A nanobody against a cystatin domain, round by round

The surface covered by this nanobody was mostly beta sheet, with part of a helix and several loops at its margins. It belonged to a cystatin domain-containing protein from Pentapetalae, and it mixed exposed aromatic rings with acidic, basic and polar side chains. All structures and outcomes described here were computed, and none was measured in an experiment.

Target sequence: MESGDTGGVTVHSAILIKAKERYLTGGHEPGWKAVPTNDPEVQDAANHAVKSIQKRSNSLSPYELLEVLLAKAKVIEDYARFELLVKLRRGIKEEKFRVEVNKYIEGKFFLNQFEQDHS

Starting nanobody: QWQLVESGGGLVQAGGSLRLSCTASGFTVSNALMGWYRQTAGNEREWVAFINTYDDTLYADSVEGRFTISRDNAKNTVYLQMNSLKPEDTAVYYCAARGPFHSDDDPDFYWGQGTPVTVSS

Modelled complex:
Amino acid sequence: MESGDTGGVTVHSAILIKAKERYLTGGHEPGWKAVPTNDPEVQDAANHAVKSIQKRSNSLSPYELLEVLLAKAKVIEDYARFELLVKLRRGIKEEKFRVEVNKYIEGKFFLNQFEQDHS
Amino acid sequence: QWQLVESGGGLVQAGGSLRLSCTASGFTVSNALMGWYRQTAGNEREWVAFINTYDDTLYADSVEGRFTISRDNAKNTVYLQMNSLKPEDTAVYYCAARGPFHSDDDPDFYWGQGTPVTVSS
């Protein structure tokens, strides 16, 4: 399925508004763009992912977001999809996760999937 | 060889209900992001609902409160329960699946062939 975002001005996503030029990162699908890790929507997506991961955890120690290490985004029709590498702390351990999060025009986030990164 | 087969579409009066089924082969539905899209003639596919590997669900505003996505792992099947149907829900409904990160070379979604739904006024 192709994304047909024409670059119209919206108030829903800064990444969608800024997506005029593409970065191609090697090995990634066409249409992915590297985005600054400090972008407010990237941070919002990361925080949503952490909350969702926490709900799935059997651990009594909460996860805390330490850092977004890498971020890329893709526009798909009516939503942005983020793929992030995040570093979390749980107790004394630091763990990395790859997370995929959609942000919809309504401002809702949805964690599609996540996987612990052992690299 | 991921395959998705939809069923359960048909003709229904406005206000009625239908349940769509999507049975997967070649993968386990609990390991994939599963969803439903719909398409009317001359338009792009419109997202309807998602269910992720953790049973979180999300719905398009136009169907929230009326449609419910669910999963039966024993049958490797995803359902879309559609209640309070309106003529505007008339479309071909497609099941969609997106696998884990390790499938980077695969298409963004795998699609079924679609099941048509007609809601008469």
């Amino acid at each position: 399925m192709e994304s047909g975002d024409t670059g119209g001005v919206t108030v829903h996503s800064a990444i969608l508004i800024k997506a005029k030029e593409r970065y191609l990162t090697g090995g990634h699908e066409p249409g992915w763009k590297a985005v600054p890790t400090n972008d407010p929507e990237v941070q919002d997506a990361a925080n949503h992912a952490v909350k969702s991961i926490q709900k799935r955890s059997n651990s009594l120690s909460p996860y805390e977001l330490l850092e977004v290490l890498l971020a890329k985004a893709k526009v798909i029709e009516d939503y942005a999809r983020f793929e992030l590498l995040v570093k979390l702390r749980r107790g004394i351990k630091e763990e990395k996760f790859r997370v995929e999060v959609n942000k919809y025009i309504e401002g809702k986030f949805f964690l599609n999937q996540f996987e612990q990164d052992h690299s | 060889q991921w395959q998705l087969v939809e069923s359960g579409g048909g003709l229904v009066q406005a206000g009625g209900s239908l349940r769509l089924s999507c049975t997967a082969s070649g993968f386990t539905v609990s390991n994939a992001l599963m969803g439903w899209y719909r398409q009317t003639a001359g338009n792009e596919r419109e997202w309807v609902a998602f269910i992720n590997t953790y049973d979180d669900t999300l719905y398009a505003d136009s169907v929230e409160g009326r449609f419910t996505i669910s999963r039966d792992n024993a049958k490797n099947t995803v359902y879309l329960q559609m209640n309070s149907l309106k003529p505007e829900d008339t479309a071909v409904y497609y099941c969609a699946a997106r696998g884990p990160f390790h499938s980077d070379d695969d298409p963004d979604f795998y699609w079924g062939q679609g099941t048509p739904v007609t809601v008469s006024s």

Residues are numbered sequentially along each chain, without an antibody numbering scheme. At the start, the binder's CDR1 and CDR2 loops gathered around target Phe110, while Phe101 in its CDR3 lay across the sheet near target Val99 and Gln113. Each round made replacements in the template, meaning the best design so far, and was judged against it.

Round 1 made Asn52→Asp and Asp55→Gly in CDR2, for a predicted loss. Binder Asn52 had rested on target Phe110 and hydrogen-bonded to the backbone of target Leu111, while binder Asp55 had no stable partner. The variant could not be placed reliably, but aspartate lacks the hydrogen-bond donor of asparagine, which may have mattered.

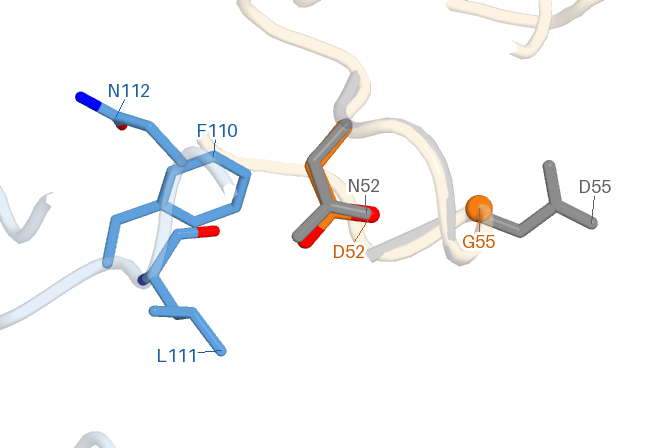
Asn52→Asp and Asp55→Gly are laid onto the template's pose near target Phe110 and Leu111, with old side chains gray, new ones orange and target residues blue. These views use one predicted model apiece and draw its polar contacts as dashes; the text counts only contacts that most of the models share.

Round 2 combined Leu33→Phe in CDR1 with Phe50→Tyr, Tyr54→Pro and Asp56→Thr in CDR2, and came out behind in the prediction. Binder Tyr54 had touched target Arg56 and Phe114, and the other replaced residues had surrounded target Phe110. Larger rings might have crowded that cluster, although the new pose was too uncertain to tell.

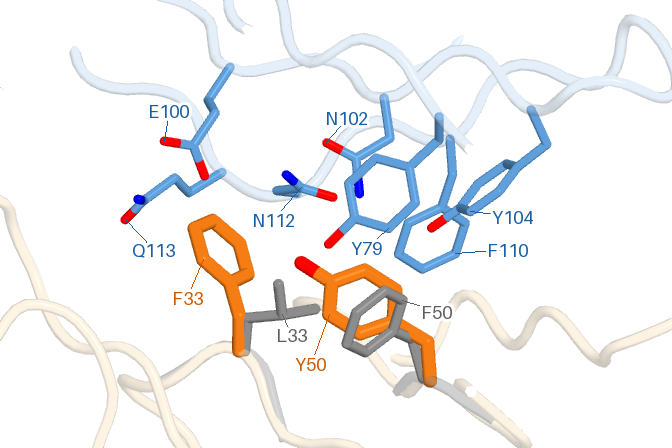
Phe50→Tyr and Leu33→Phe are overlaid on the template's pose beside target Tyr104, Phe110 and Asn112.

In round 3, Tyr54→Thr and Asp104→Pro gave a large predicted gain, and both entered the template. The smaller binder Thr54 kept contact with target Arg56 and Phe114 and added target Ser52. Neither residue at CDR3 position 104 made steady contact, so any benefit from proline was presumably indirect, perhaps through a stiffer loop. Salt bridges from binder Asp61 and Glu64 to target Lys108 disappeared, as did contact between binder Phe50 and target Tyr104, so the contacts explained the gain poorly.

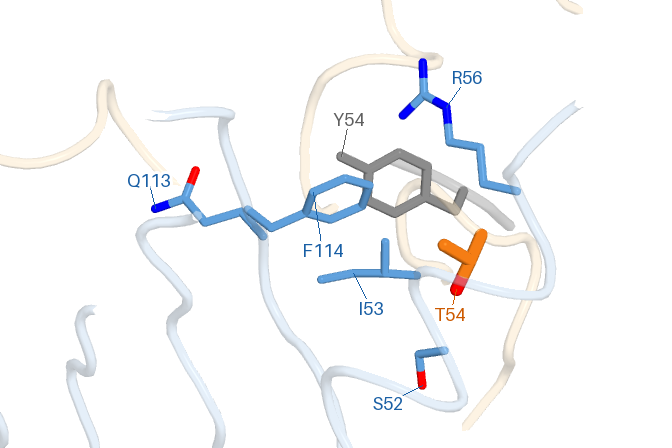
Tyr54→Thr is shown with target Ser52, Arg56 and Phe114.

With Leu33→Tyr and Phe101→Tyr in round 4, predicted binding was much weaker. Binder Leu33 had touched target Phe110 and Asn112, and binder Phe101 had nestled among target Glu83, Arg98, Val99, Glu100, Gln113 and Glu115. The carbon stems of such polar side chains can cradle a ring, and an added hydroxyl may have fitted badly there. No dependable pose emerged to support this.

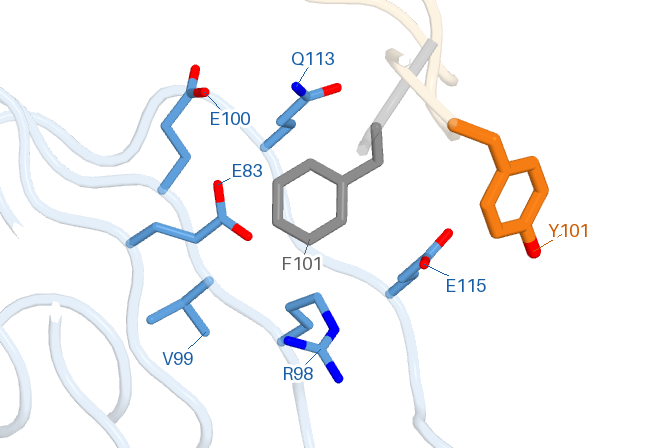
Phe101→Tyr is laid onto the template's pose among target Glu83, Arg98, Glu100 and Gln113.

Round 5 introduced Ser30→Asp, Thr53→Asn, Asp56→Leu and Asp108→Pro, yielding a far poorer predicted binder. On the target helix, Arg56 had grazed binder Ser30 and hydrogen-bonded to binder Thr53, while target Ser52 and Lys55 had made polar contacts with binder Asp56. In CDR3, Asp108 had paired with target Arg81. The new contacts were uncertain, but neither leucine nor proline can form an aspartate's salt bridge.

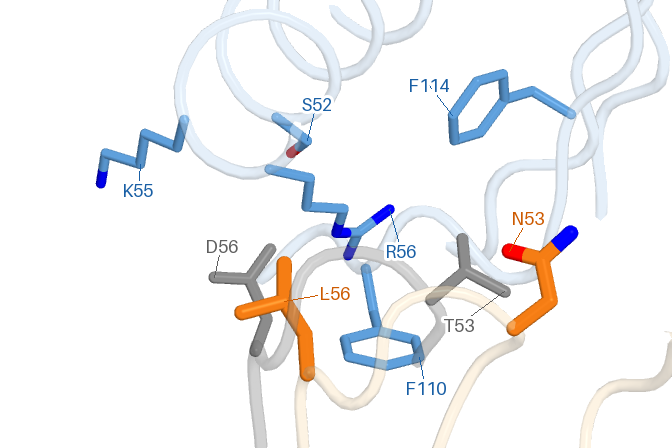
Asp56→Leu and Thr53→Asn appear beside target Ser52, Lys55 and Arg56.

Round 6 tried Asp56→Leu, Leu58→Phe, Arg98→Ser and Gly99→Glu, and the predicted loss was large. It removed the charges that had linked binder Asp56 to target Lys55 and binder Arg98 to target Glu100. It also enlarged binder Leu58, which had lain against target Tyr104, Lys108 and Phe110, and binder Gly99, beside target Gln113. Without a trustworthy pose, lost charge pairing and crowding were both plausible causes.

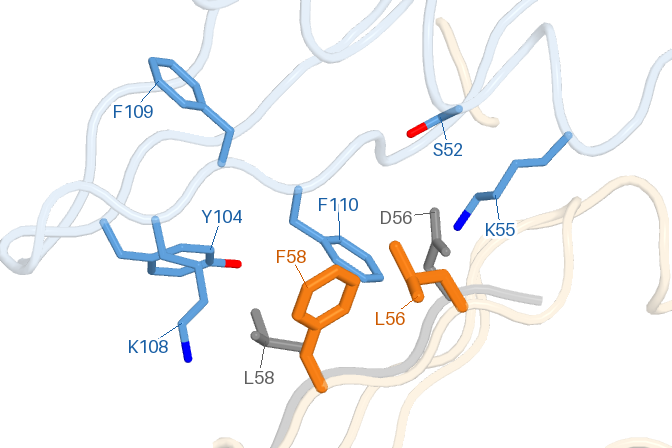
Leu58→Phe and Asp56→Leu are overlaid on the template's pose near target Lys55, Tyr104 and Phe110.

Round 7 brought Phe50→Val, Thr54→Tyr, Leu58→Ile and His102→Ala, came out ahead in the prediction, and became the template. Binder Val50 and Ile58 kept their predecessors' partners, including target Phe110. The restored binder Tyr54 left target Ser52 but hydrogen-bonded to the backbone of target Phe114, while binder Ala102 gave up histidine's hydrogen bond to target Arg98.

The pose also moved. Binder Trp47 met target Tyr104, the backbone of binder Tyr59 bonded to target Lys108, and binder Asp56 switched its salt bridge from target Lys55 to Arg56. The gain may have reflected this reseating, and no single replacement could be credited.

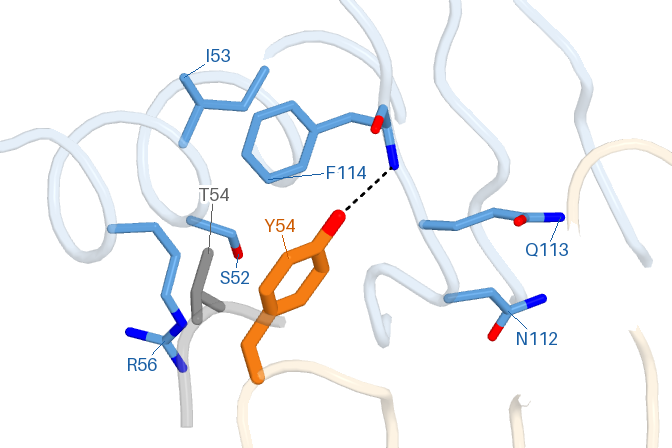
Thr54→Tyr is shown with target Arg56, Gln113 and Phe114.

In round 8, Val50→Tyr and Asn52→Ser made predicted binding far weaker. Both new residues still touched target Phe110, but the shorter serine lacked asparagine's hydrogen bond to the backbone of target Leu111. Binder Tyr54 bonded there instead, giving up its bond to target Phe114. The links from binder Asp56 to target Arg56 and from binder Tyr59 to target Lys108 also went, suggesting a disturbance across CDR2.

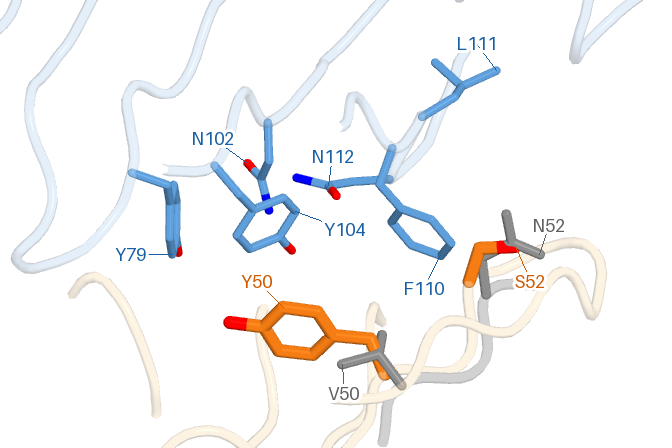
Val50→Tyr and Asn52→Ser appear near target Tyr104, Phe110 and Leu111.

Round 9 paired Leu33→Tyr with Tyr59→Trp and produced a poorer predicted binder. Where binder Leu33 had touched only target Asn112, tyrosine also reached target Phe110 and hydrogen-bonded to target Asn102 and Tyr104. Binder Trp59 retained the backbone bond to target Lys108. However, binder Ile58 lost target Tyr104, and binder Glu64 lost its salt bridge to target Lys108, which may have outweighed the additions.

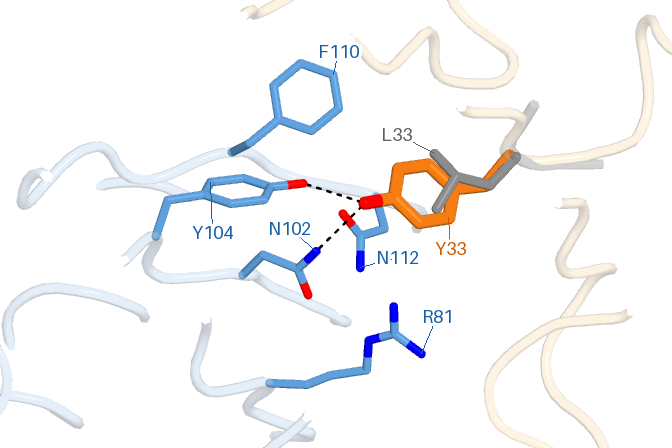
Leu33→Tyr is shown among target Asn102, Tyr104, Phe110 and Asn112.

Val50→Phe and Asn52→Ser, in round 10, gave a predicted loss. Binder Phe50 added contact with target Tyr79 and binder Ser52 with target Asn112, but the bond from position 52 to target Leu111 was again missing. So was the backbone bond from binder Phe101 to target Gln113. The setback was smaller than in round 8, suggesting that alongside serine, position 50 tolerated phenylalanine better than tyrosine.

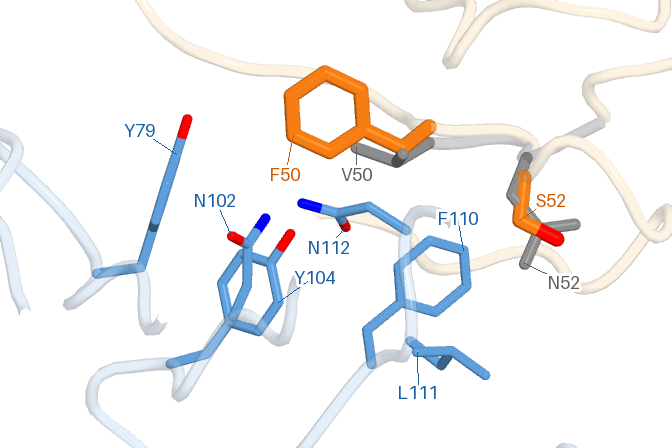
Asn52→Ser and Val50→Phe are drawn with target Tyr79, Phe110, Leu111 and Asn112.

Round 11 made Leu33→Phe and Ile58→Lys and fell far behind in the prediction. Binder Phe33 gained contact with target Phe110, and binder Lys58 traded contact with target Lys108 for a salt bridge to target Glu106. Hydrogen bonds from binder Tyr54 to target Phe114 and binder Tyr59 to target Lys108 vanished. A surface salt bridge competes with water and may have been poor compensation.

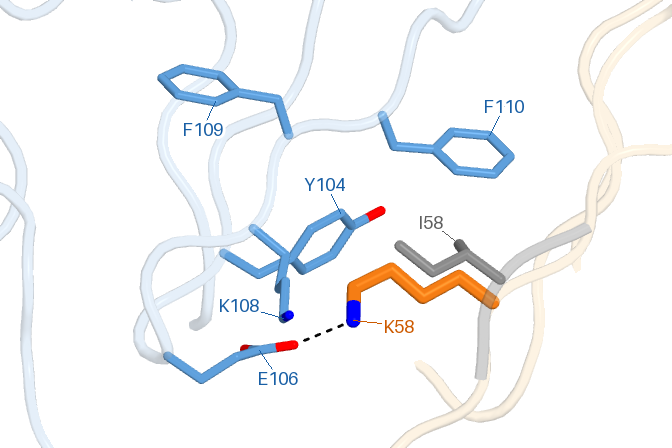
Ile58→Lys appears beside target Tyr104, Glu106, Lys108 and Phe110.

In round 12, Asn52→Trp and Thr57→Leu led to a large predicted loss. Binder Thr57 had only skimmed target Phe110, whereas binder Asn52 had fitted against that ring while bonding to the neighbouring backbone. Tryptophan was probably too bulky for the same role, though the variant had no reliable placement.

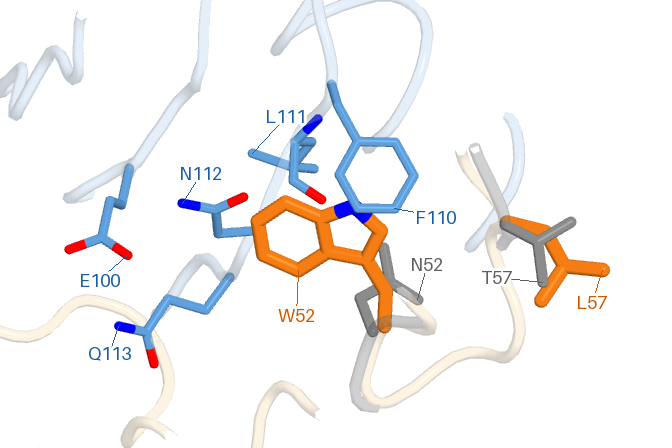
Asn52→Trp and Thr57→Leu are laid onto the template's pose near target Phe110, Leu111 and Asn112.

Round 13 tested Leu33→Phe with Phe109→Ala, and predicted binding was weaker. Binder Phe33 again reached target Phe110, while alanine removed the light contact of binder Phe109 with target Tyr79 and Arg81. Hydrogen bonds from binder Tyr54 to target Phe114 and binder Phe101 to target Gln113 were lost. As in round 11, extra packing at position 33 coincided with broken bonds elsewhere.

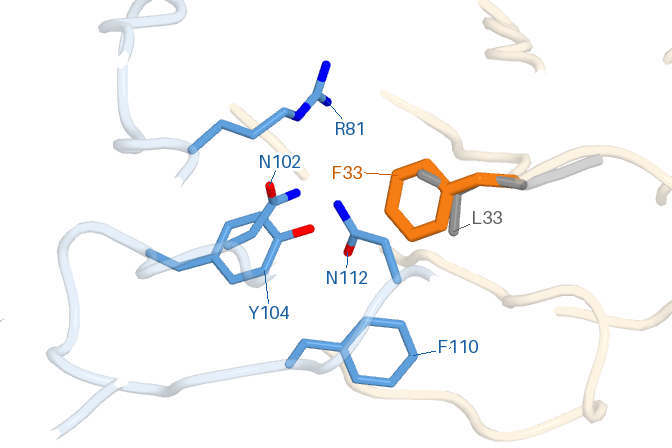
Leu33→Phe is shown with target Tyr104, Phe110 and Asn112.

Leu33→Asn and Asp108→Pro made round 14 a much poorer predicted binder. In the template, binder Leu33 had leaned on target Asn112, and binder Asp108 had sat against target Ile76 with salt bridges to target Lys74 and Arg81. The variant's pose was unresolved, but proline removed the charge facing this basic patch and may also have bent CDR3.

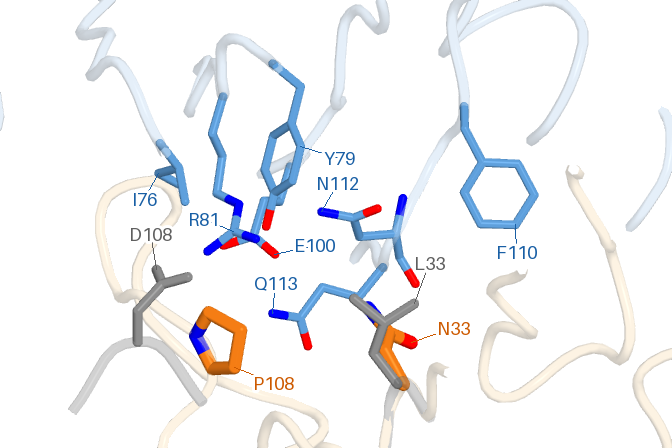
Leu33→Asn and Asp108→Pro are overlaid on the template's pose with target Ile76, Arg81 and Asn112.

Round 15, with Tyr54→Arg and Asp108→Tyr, came out far behind in the prediction. Binder Arg54 still touched target Arg56 and Phe114, but it lost tyrosine's bond to the latter's backbone and brought positive charges together. Binder Tyr108 found no steady partner where aspartate had paired with target Lys74 and Arg81. Both replacements probably worsened the charge match.

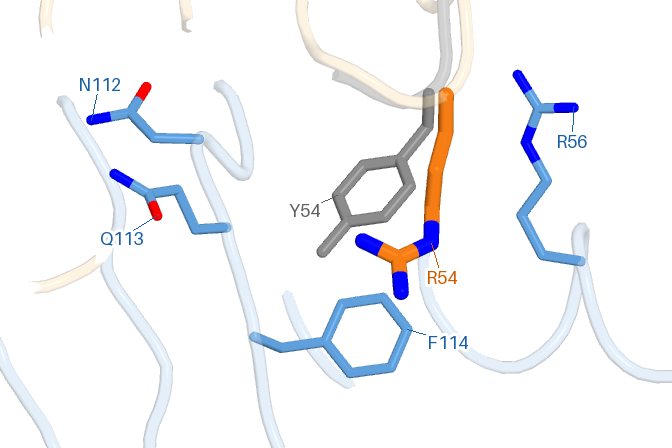
Tyr54→Arg appears next to target Arg56 and Phe114.

In round 16, Ala102→His and Phe109→Glu made predicted binding stronger, and both were carried forward. Where phenylalanine had made only glancing contact, binder Glu109 hydrogen-bonded to target Tyr79 and formed a salt bridge with target Arg81, taking over that pairing from binder Asp108. Binder Arg98 also gained a salt bridge to target Glu83, and binder Leu33 regained target Phe110. Position 102 had no steady contact before or after, so glutamate seemed the likelier contributor, although it was not tested alone.

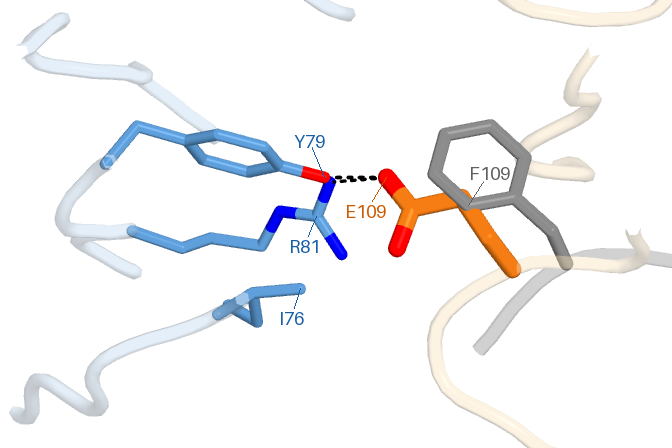
Phe109→Glu is shown with target Ile76, Tyr79 and Arg81.

Round 17 combined Leu33→His, Gly99→Tyr, Phe101→Leu and Glu109→Val, for a large predicted loss. In a shifted pose, binder Leu101 only brushed target Glu100 and Gln113, where the ring had covered a broad patch. Binder Tyr99 lost glycine's backbone bond to target Gln113, and binder Val109 lost the links to target Tyr79 and Arg81. Binder His33 bonded to the backbone of target Asn112, apparently too little to offset a loosened CDR3.

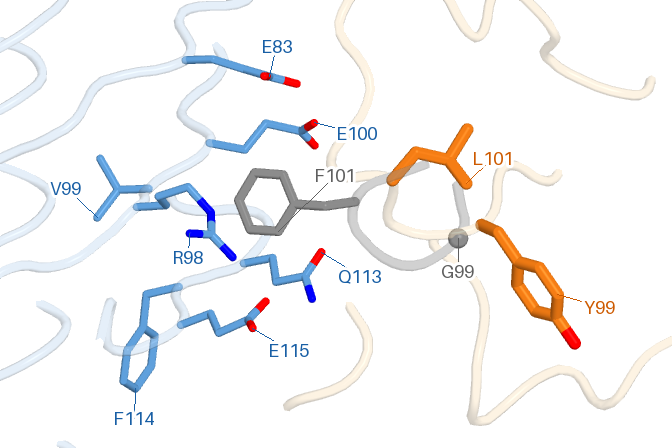
Phe101→Leu and Gly99→Tyr are drawn among target Val99, Glu100, Gln113 and Phe114.

With Asn52→Met and Pro100→Gln, round 18 showed far weaker predicted binding. Methionine's side chain could not reproduce the hydrogen bond from binder Asn52 to target Leu111. Binder Pro100 had scarcely met target Gln113 but may have helped shape CDR3. The variant's position was too uncertain to distinguish these explanations.

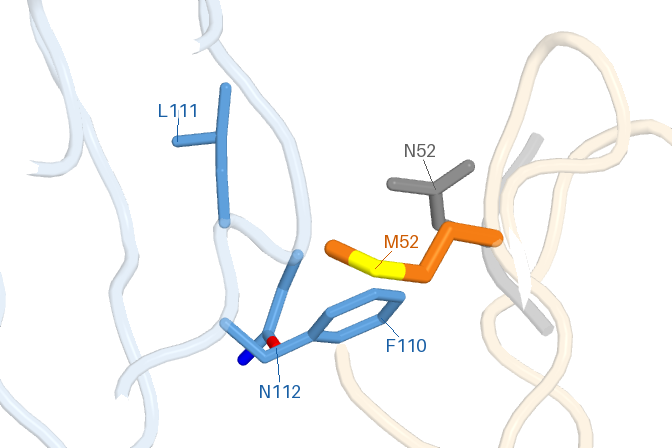
Asn52→Met is laid onto the template's pose beside target Phe110, Leu111 and Asn112.

Round 19 made Leu33→Gln and Tyr59→Glu and came out behind in the prediction. Binder Gln33 gained a hydrogen bond to target Asn112 but lost leucine's contact with target Phe110. Binder Glu59 kept the backbone bond to target Lys108, whereas binder Tyr54 lost its backbone bond to target Arg56. Exchanging nonpolar packing for a polar contact may have been a poor trade.

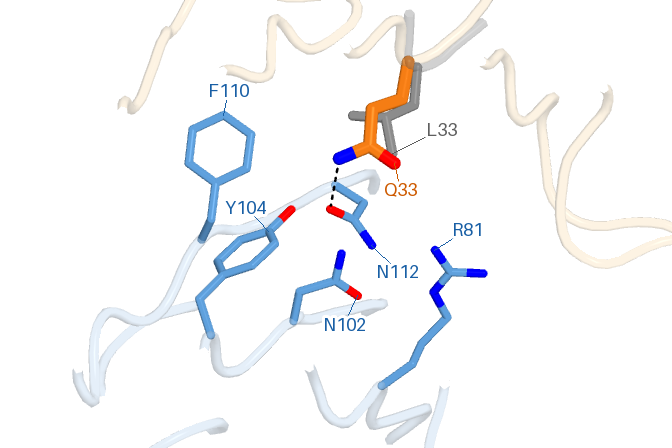
Leu33→Gln appears with target Phe110 and Asn112.

The best design overall was the template from round 16, a far better predicted binder than the start, with a confidently modelled interface. It differed from the start by Phe50→Val, Leu58→Ile, Asp104→Pro and Phe109→Glu, since positions 54 and 102 had returned to their starting residues.

Final nanobody: QWQLVESGGGLVQAGGSLRLSCTASGFTVSNALMGWYRQTAGNEREWVAVINTYDDTIYADSVEGRFTISRDNAKNTVYLQMNSLKPEDTAVYYCAARGPFHSPDDPDEYWGQGTPVTVSS

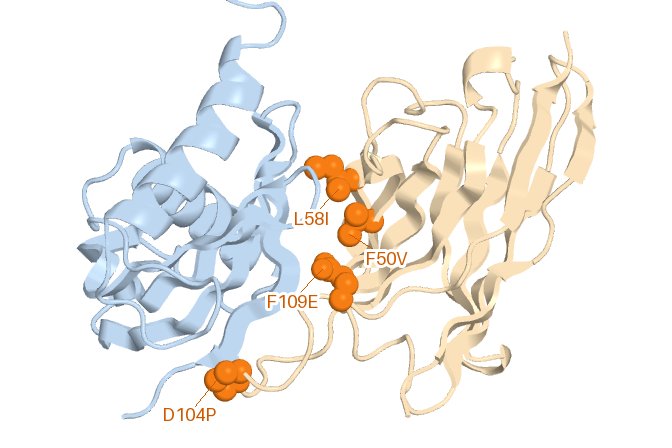
The whole final complex is shown with the target pale blue, the binder pale orange and the side chains that differ from the start as orange spheres.

Around target Phe110, the predictions favored moderately sized nonpolar side chains, namely binder Leu33, Val50 and Ile58, together with binder Asn52, whose small amide reached the backbone of target Leu111. Toward the helix, the preferred design set binder Tyr54 against target Arg56 and Phe114, where threonine had also served, and kept an acid at binder position 56. In CDR3, the predictions favored Gly99 and the flat ring of Phe101 against the sheet, with a proline at position 104 that made no steady contact. They also favored matched charges, with binder Arg98 facing target Glu83 and Glu100, binder Asp108 facing target Lys74, and binder Glu109 facing target Arg81.

The changes to avoid, on these predictions, were aromatic or polar residues at binder position 33, replacement of binder Asn52, Gly99 or Phe101, positive charge at binder positions 54 and 58, and removal of the binder's acids at 56 and 108. Because replacements always came in groups, these were patterns across variants, and individual effects remained uncertain. New contacts often failed to bring a predicted gain when existing backbone hydrogen bonds were lost along the way.